# Recognizing a strand surface and its neighboring loop with a nanobody

The site on this bacterial carboxypeptidase regulatory-like domain-containing protein poses a problem of mixed chemistry. Its strands display small aliphatic and hydroxyl-bearing side chains beside acidic ones, while a neighboring loop offers alanines, prolines, a tyrosine and an arginine. A binder has to cover the nonpolar atoms while leaving the polar groups with partners or access to water. All structures and binding outcomes described here are computed predictions, not measurements.

Target sequence: MPAARNALLAAACLLPAFASAGEIYGRVTFAGASVGEGVEVVAACGARAYPPVKTDKTGGYHLVVDETGKCQLTISYQGETASMGIASYEDAAQADVVLEKKDGKLVARRR

Starting nanobody: QVQLQESGGGLVQPGGSLRLSCIASGRTSSIRLMGWFRQVPGKERTFVSGIFASSGAAYYVNSVKGRFTISRDRAKNTVYLQMNSLKPEDTAVYYCAAFVSGETQAYWGQGTQVTVSS

The predicted pose of the binder on its target:
């Protein structure tokens, strides 16, 4: 059944009824090292509320965002938060995050 | 199942203060994140502030940083939004939201009106 499956997938790509489902993904590091598993990450992008996700063992995260536009990405690390701006697109957007301490405060930037 | 009830809205002059409350009931131990959104008539609801249930860490949209403070009383299952230095553009219906473990949709309260007008 493998050849027939490929043909059906091609036909499905012509349907324009996709909800705009952006993805934001990447890895989170602190002091040059992965933050590891369990770090919470959340997006705020205008109208919709999104659940937080947790990083995996590699410090990787993946968010689904049902809208395009300007978002605020927030990472909760060791009892502090850091936020940064990010854009959501129809296609997946990679955003690797570097966490740093600046003047005693946690800050985030895109690598 | 979680139920949320907001209170504390009202009419206030520019520069004034209000404190909103959101009491959670039901399966409150499953809540991962609580927060506030606001909606101006004819516009989409927008994020204001959030607080992580596990750590108590808070975060804000830039337009309210330094003026609004979100906090939590775990014993009362209540989240507060202290709003200082209020501006006419803060006029909106404020909604409490909560995310529960294992669910992708937020729970919402019914909203409380905040009006900032001279």
């Amino acid at each position: 059944m493998p050849a027939a499956r490929n043909a059906l997938l091609a036909a499905a790509c012509l349907l324009p009824a996709f909800a705009s489902a952006g993805e934001i993904y990447g890895r989170v590091t602190f002091a040059g090292a992965s933050v590891g598993e369990g770090v919470e990450v959340v997006a705020a992008c205008g109208a919709r509320a999104y659940p937080p996700v947790k990083t995996d063992k590699t410090g990787g995260y993946h968010l689904v965002v049902d809208e395009t536009g300007k978002c605020q990405l927030t990472i909760s690390y060791q009892g502090e938060t850091a936020s940064m701006g990010i854009a959501s697109y129809e296609d997946a957007a990679q955003a690797d995050v570097v966490l740093e301490k600046k003047d005693g405060k946690l800050v985030a930037r895109r690598r | 199942q979680v139920q949320l009830q907001e209170s504390g809205g009202g009419l206030v002059q520019p520069g004034g203060s209000l404190r909103l409350s959101c009491i959670a009931s039901g399966r409150t131990s499953s809540i991962r994140l609580m927060g506030w959104f606001r909606q101006v008539p004819g516009k989409e609801r927008t994020f204001v502030s959030g607080i992580f249930a596990s750590s108590g860490a808070a975060y804000y949209v830039n337009s309210v940083k330094g003026r609004f403070t979100i906090s939590r009383d775990r014993a009362k299952n209540t989240v507060y939004l202290q709003m200082n230095s209020l501006k006419p553009e803060d006029t909106a219906v404020y909604y409490c939201a909560a995310f529960v473990s294992g669910e992708t949709q937020a729970y919402w309260g019914q909203g409380t009106q905040v009006t900032v007008s001279s």

Residues are numbered sequentially along each chain, not by an antibody scheme. At the outset, the binder's second complementarity-determining region (CDR2) lies across the target's strands, CDR1 and CDR3 meet the loop between target Ala49 and Pro52, and framework residues extend the contact. Each mutant is made from, and compared with, the baseline, meaning the best design up to that point.

## The aromatic residues of CDR2

Mutating binder phenylalanine 52 to tryptophan is expected to hurt badly. The phenylalanine rests against target Glu40, Ser76 and Thr81, whereas the mutant cannot be placed reliably on the target. The larger indole may not fit this space, and the baseline is unchanged.

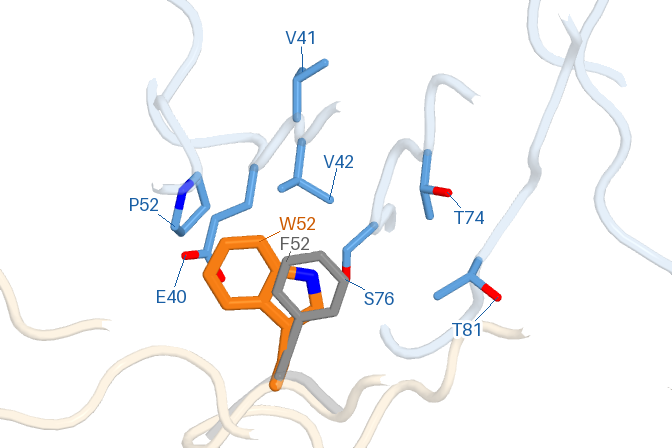
Binder phenylalanine 52 (gray) to tryptophan (orange), overlaid on the earlier pose, with target residues including Glu40, Ser76 and Thr81 in blue. These views use one predicted model apiece and draw its polar contacts as dashes; the text follows the consensus of the predictions, so the two can differ.

With binder tyrosine 59 changed to methionine, the mutant is expected to be a much weaker binder. Tyrosine covers target Val42, Thr74 and Thr81, and no dependable binding mode emerges without it. A flexible thioether is probably a poor substitute for a flat ring over these branched side chains.

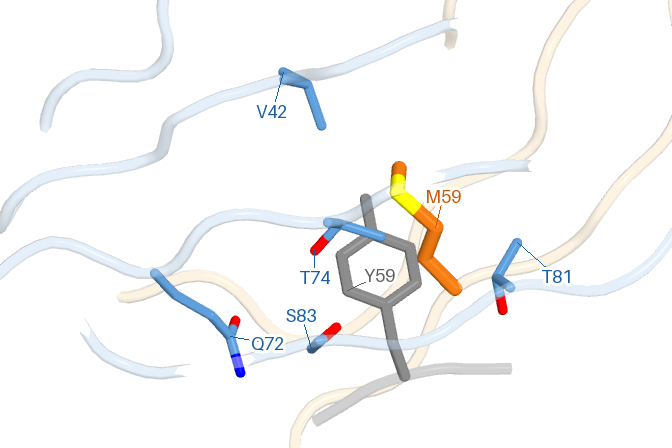
Binder tyrosine 59 to methionine, beside target Val42, Thr74 and Thr81.

## CDR3 and the target loop

The mutation of binder glutamine 105 to glutamate is expected to help, and it enters the baseline. Neither residue holds a steady contact with the target, so direct interactions do not explain the gain. One possibility is attraction between the new negative charge and the nearby target Arg48.

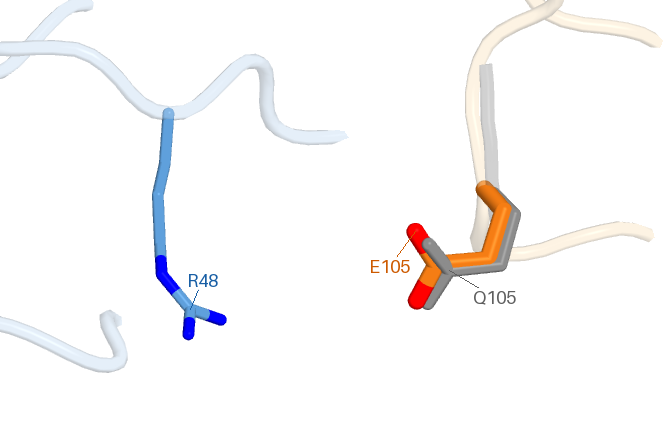
Binder glutamine 105 to glutamate, shown with target Arg48.

Changing binder phenylalanine 99 to glutamate together with alanine 106 to valine is expected to hurt severely. Phe99 lies along target Ala49, Tyr50, Pro51 and Pro52, while Ala106 only grazes Ala49. The mutant has no well-defined position on the target. A carboxylate against this largely nonpolar stretch is a plausible cause, but the valine may contribute.

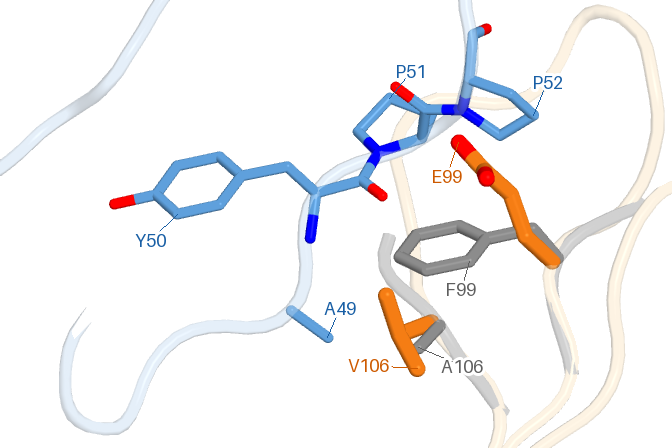
Binder phenylalanine 99 to glutamate and alanine 106 to valine, overlaid on the earlier pose beside target Ala49 through Pro52.

Binder glutamate 103 to threonine is expected to give a far weaker binder. Both side chains merely brush target Pro51, so the contacts leave the result unexplained. The lost negative charge or an altered CDR3 conformation could be responsible. Glu103 stays.

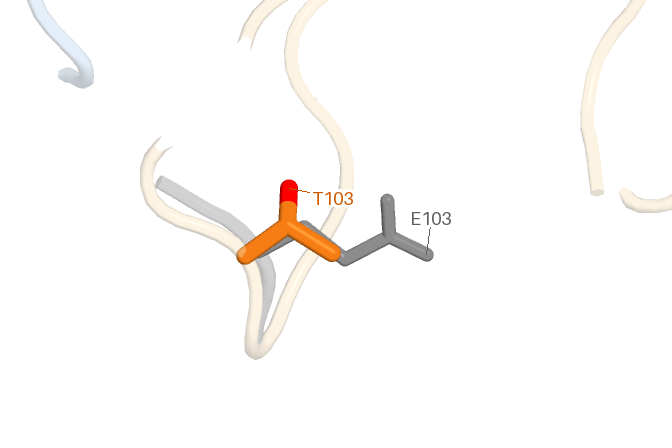
Binder glutamate 103 to threonine, with no target residue close enough to be drawn.

## The surface around target Pro52

A mutant combining binder phenylalanine 52 to proline with phenylalanine 99 to arginine is expected to bind much more weakly. In the baseline, Phe52 covers target Glu40, Val42, Ser76 and Thr81, and Phe99 covers the loop from Ala49 to Pro52. With both rings gone, no convincing complex is predicted. Proline may distort CDR2 and arginine may be costly to bury, but their effects cannot be separated.

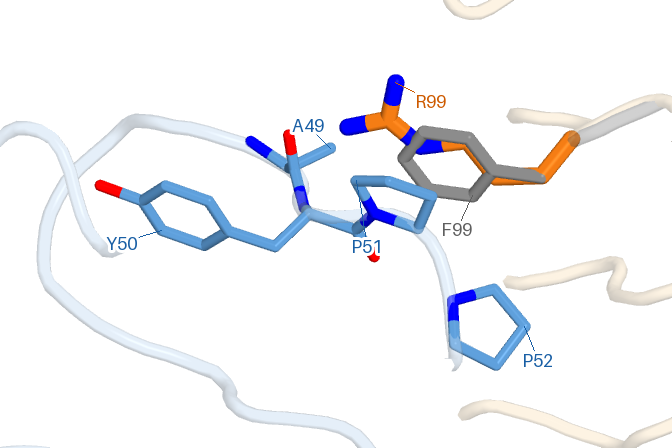
Binder phenylalanine 99 to arginine, overlaid on the earlier pose with target Ala49, Tyr50, Pro51 and Pro52.

In the binder's CDR1, arginine 32 to histidine plus leucine 33 to tyrosine is expected to hurt greatly. Both original residues lean on target Pro52. Arg32 also hydrogen-bonds to that proline's backbone and forms a salt bridge with target Glu40, although it sits near the like charge of target Lys54. The mutant's placement is uncertain, which could reflect lost polar contacts, crowding by the tyrosine, or both.

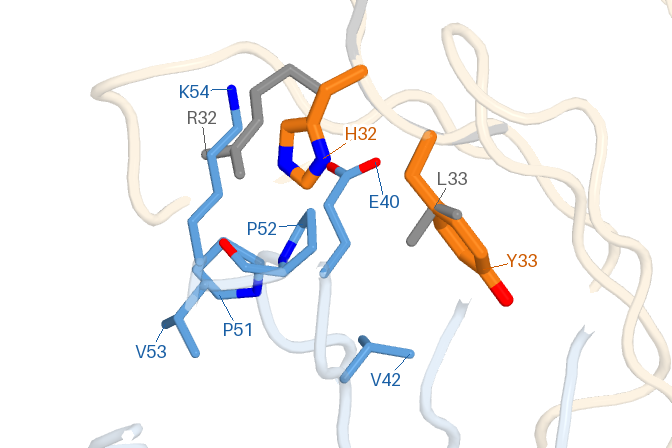
Binder arginine 32 to histidine and leucine 33 to tyrosine, overlaid on the earlier pose near target Glu40, Pro52 and Lys54.

## CDR2 across the strands

Mutating binder serine 55 to asparagine is expected to give a stronger binder. Asparagine preserves the serine's hydrogen bond to target Ser76 and also reaches target Gly79. The longer amide seems to add contact without giving up a polar partner. Asn55 joins Glu105 in the baseline.

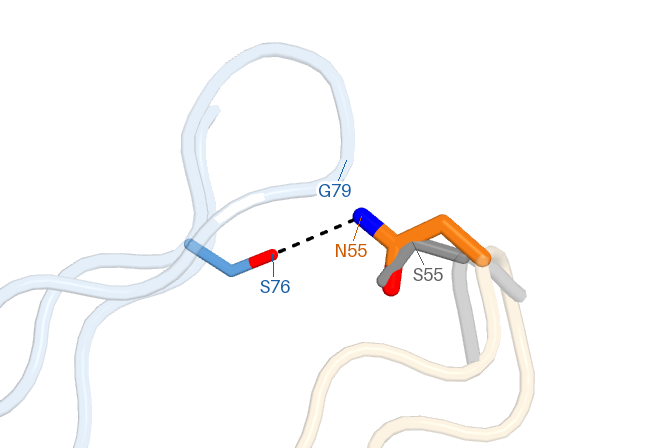
Binder serine 55 to asparagine, next to target Ser76 and Gly79.

Binder phenylalanine 52 to glutamine is expected to hurt substantially. The ring's contacts with target Glu40, Val42, Ser76 and Thr81 give way to an unresolved binding mode. Although most of these neighbors are polar, their carbon atoms probably form a surface better matched by a rigid ring than by a flexible amide.

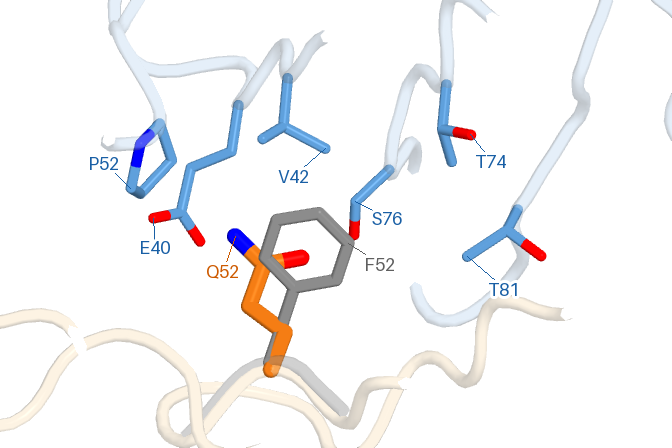
Binder phenylalanine 52 to glutamine, overlaid on the earlier pose among target Glu40, Val42, Ser76 and Thr81.

A much weaker binder is expected when binder tyrosine 59 is changed to proline. No reliable arrangement replaces the ring's coverage of target Val42, Thr74 and Thr81. Proline may also disturb the binder's main chain, where the flanking Ala58 and Tyr60 make backbone hydrogen bonds to target Thr81 and Gln72, respectively.

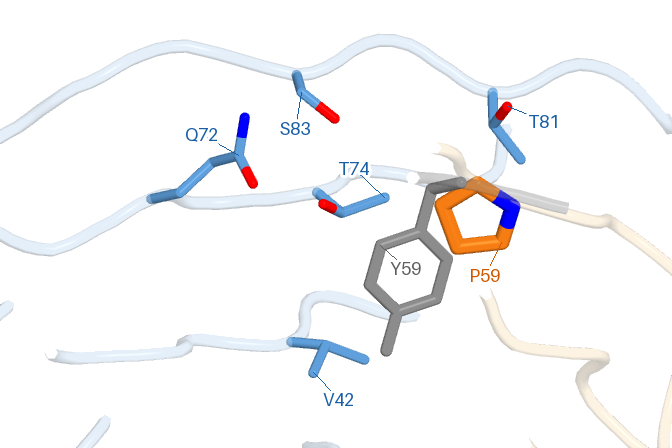
Binder tyrosine 59 to proline, with target Val42, Gln72, Thr74 and Thr81.

## The acidic residues and the loop

Together, binder arginine 32 to asparagine and alanine 57 to glutamate are expected to hurt considerably. Arg32 pairs with target Glu40 and touches Pro52, while Ala57 sits against target Glu80. The mutant finds no clear orientation. Repulsion between the new glutamate and target Glu80 is a reasonable suspect, though neither mutation is tested alone.

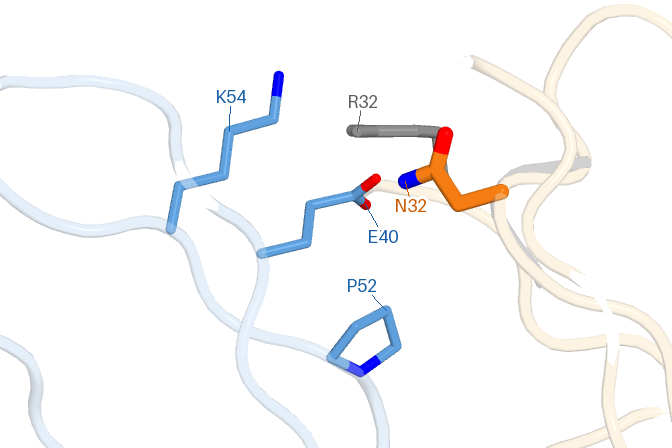
Binder arginine 32 to asparagine, overlaid on the earlier pose with target Glu40, Pro52 and Lys54.

The mutant carrying binder phenylalanine 99 to asparagine and glutamate 105 to phenylalanine is expected to be a far weaker binder. Phe99 spans target Ala49 to Pro52, Glu105 has no persistent partner, and the mutant complex is too uncertain to assign contacts. Losing nonpolar coverage of the loop and removing a previously favorable glutamate may both matter.

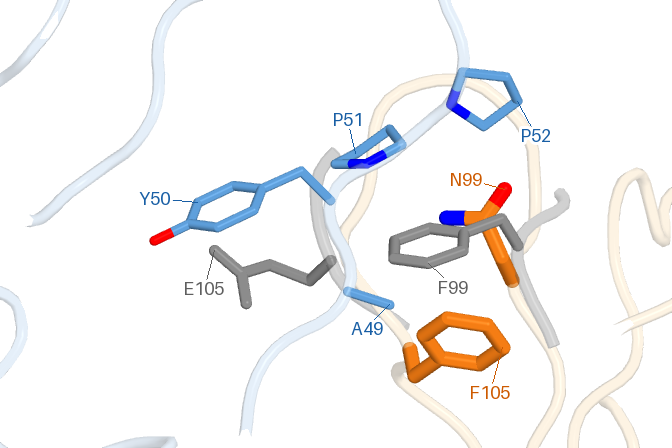
Binder phenylalanine 99 to asparagine and glutamate 105 to phenylalanine, shown with target Ala49 through Pro52.

Changing binder alanine 57 to asparagine is expected to hurt sharply. Alanine touches only target Glu80, whereas asparagine contacts target Gly79, Glu80 and Thr81 and hydrogen-bonds to Ser76 and the Glu80 backbone. Elsewhere, binder Arg32 is no longer close to target Lys54, but binder Phe52 loses contact with target Thr81. The larger residue may gain its contacts at the expense of the ring's fit, a reminder that added hydrogen bonds need not improve an interface. Ala57 is retained.

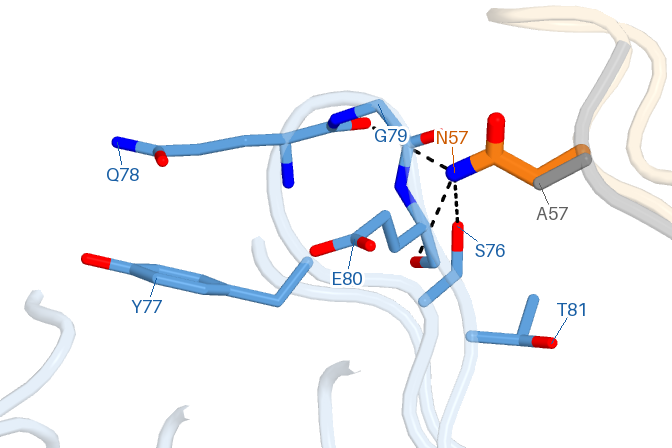
Binder alanine 57 to asparagine, alongside target Ser76, Gly79, Glu80 and Thr81.

## Between target Glu40 and the loop prolines

Binder phenylalanine 52 to histidine is expected to make a much weaker binder. The phenyl ring sits over target Glu40, Val42, Ser76 and Thr81, but the imidazole yields no trustworthy pose. Aromatic character alone appears insufficient when the ring is smaller and more polar.

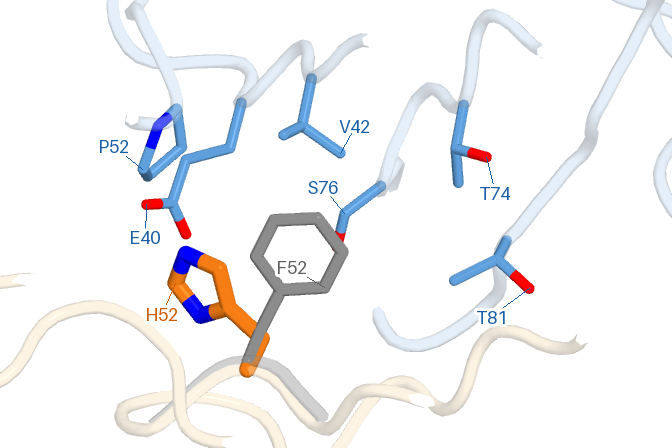
Binder phenylalanine 52 to histidine, overlaid on the earlier pose near target Glu40, Val42, Ser76 and Thr81.

Mutating binder phenylalanine 52 to valine is also expected to hurt greatly. The mutant does not settle convincingly on the strand patch that the ring covers, perhaps because valine is too short to span it. Taken with the tryptophan, glutamine and histidine mutants, this suggests a need for both the shape and the nonpolar character of phenylalanine.

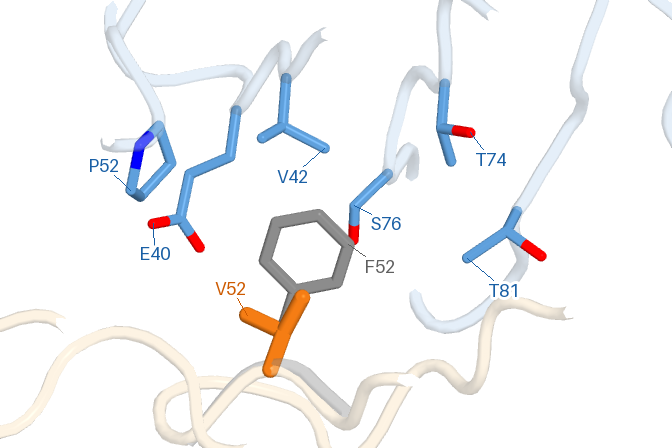
Binder phenylalanine 52 to valine, overlaid on the earlier pose with target Glu40, Val42, Ser76 and Thr81.

Pairing binder arginine 32 to serine with phenylalanine 99 to leucine is expected to help, and both mutations are kept. Ser32 still touches target Pro52, giving up the salt bridge to target Glu40 but also the unfavorable approach to Lys54. Leu99 maintains contact with target Ala49, Tyr50 and Pro51, though not Pro52. In the binder's framework, Phe37 gains contact with target Arg48, and Arg45 gains a hydrogen bond to the backbone of target Ala47. Relief of repulsion and a closer seating of the framework may explain the gain, but neither mutation can take the credit alone.

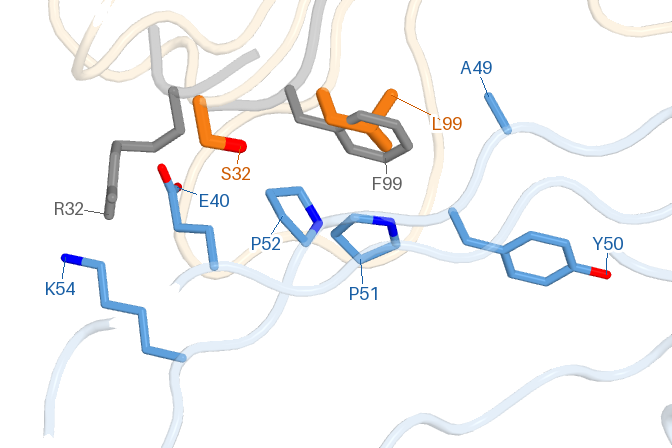
Binder phenylalanine 99 to leucine and arginine 32 to serine, with target Glu40, Ala49 through Pro52, and Lys54.

## The interface as a whole

This last mutant is the best design overall and is expected to be a much stronger binder than the starting nanobody. It carries the new residues Ser32, Asn55, Leu99 and Glu105. Its interface is predicted with confidence and now includes a salt bridge between binder Glu105 and target Arg48.

Final nanobody: QVQLQESGGGLVQPGGSLRLSCIASGRTSSISLMGWFRQVPGKERTFVSGIFASNGAAYYVNSVKGRFTISRDRAKNTVYLQMNSLKPEDTAVYYCAALVSGETEAYWGQGTQVTVSS

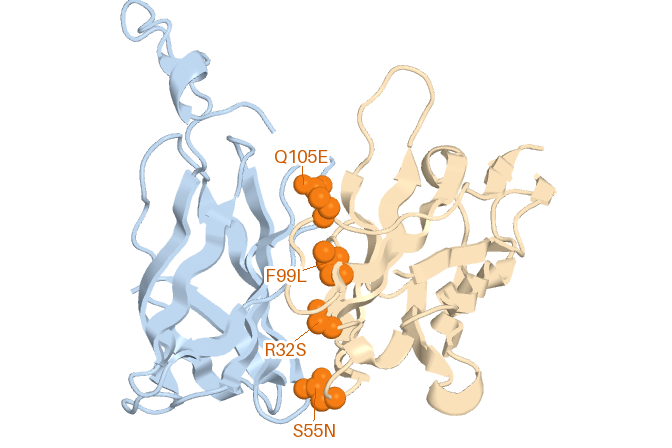
The final complex, with the target in pale blue, the binder in pale orange and the side chains that differ from the start as orange spheres.

On the strands, the predictions favor binder Phe52 and Tyr59 over the patch formed by target Val42, Thr74 and Thr81. Around these rings, they favor a small alanine at binder position 57 and modest polar side chains, with Ser54 bonding to target Glu40 and Asn55 to target Ser76. Backbone hydrogen bonds from binder Ala58 and Tyr60 complete this side.

At the loop, they favor a nonpolar residue at binder position 99, supported by Leu33 and the framework's Phe37 and Trp108. Leucine there with serine at position 32 is the best combination tried. Glutamate is preferred at binder position 105, near target Arg48, and at position 103, for reasons the contacts do not reveal.

The predictions argue against replacing either CDR2 ring or enlarging binder position 57. More tentatively, since the evidence comes from double mutants, they also argue against polar or charged side chains at position 99 and against introducing rings at both positions 32 and 33.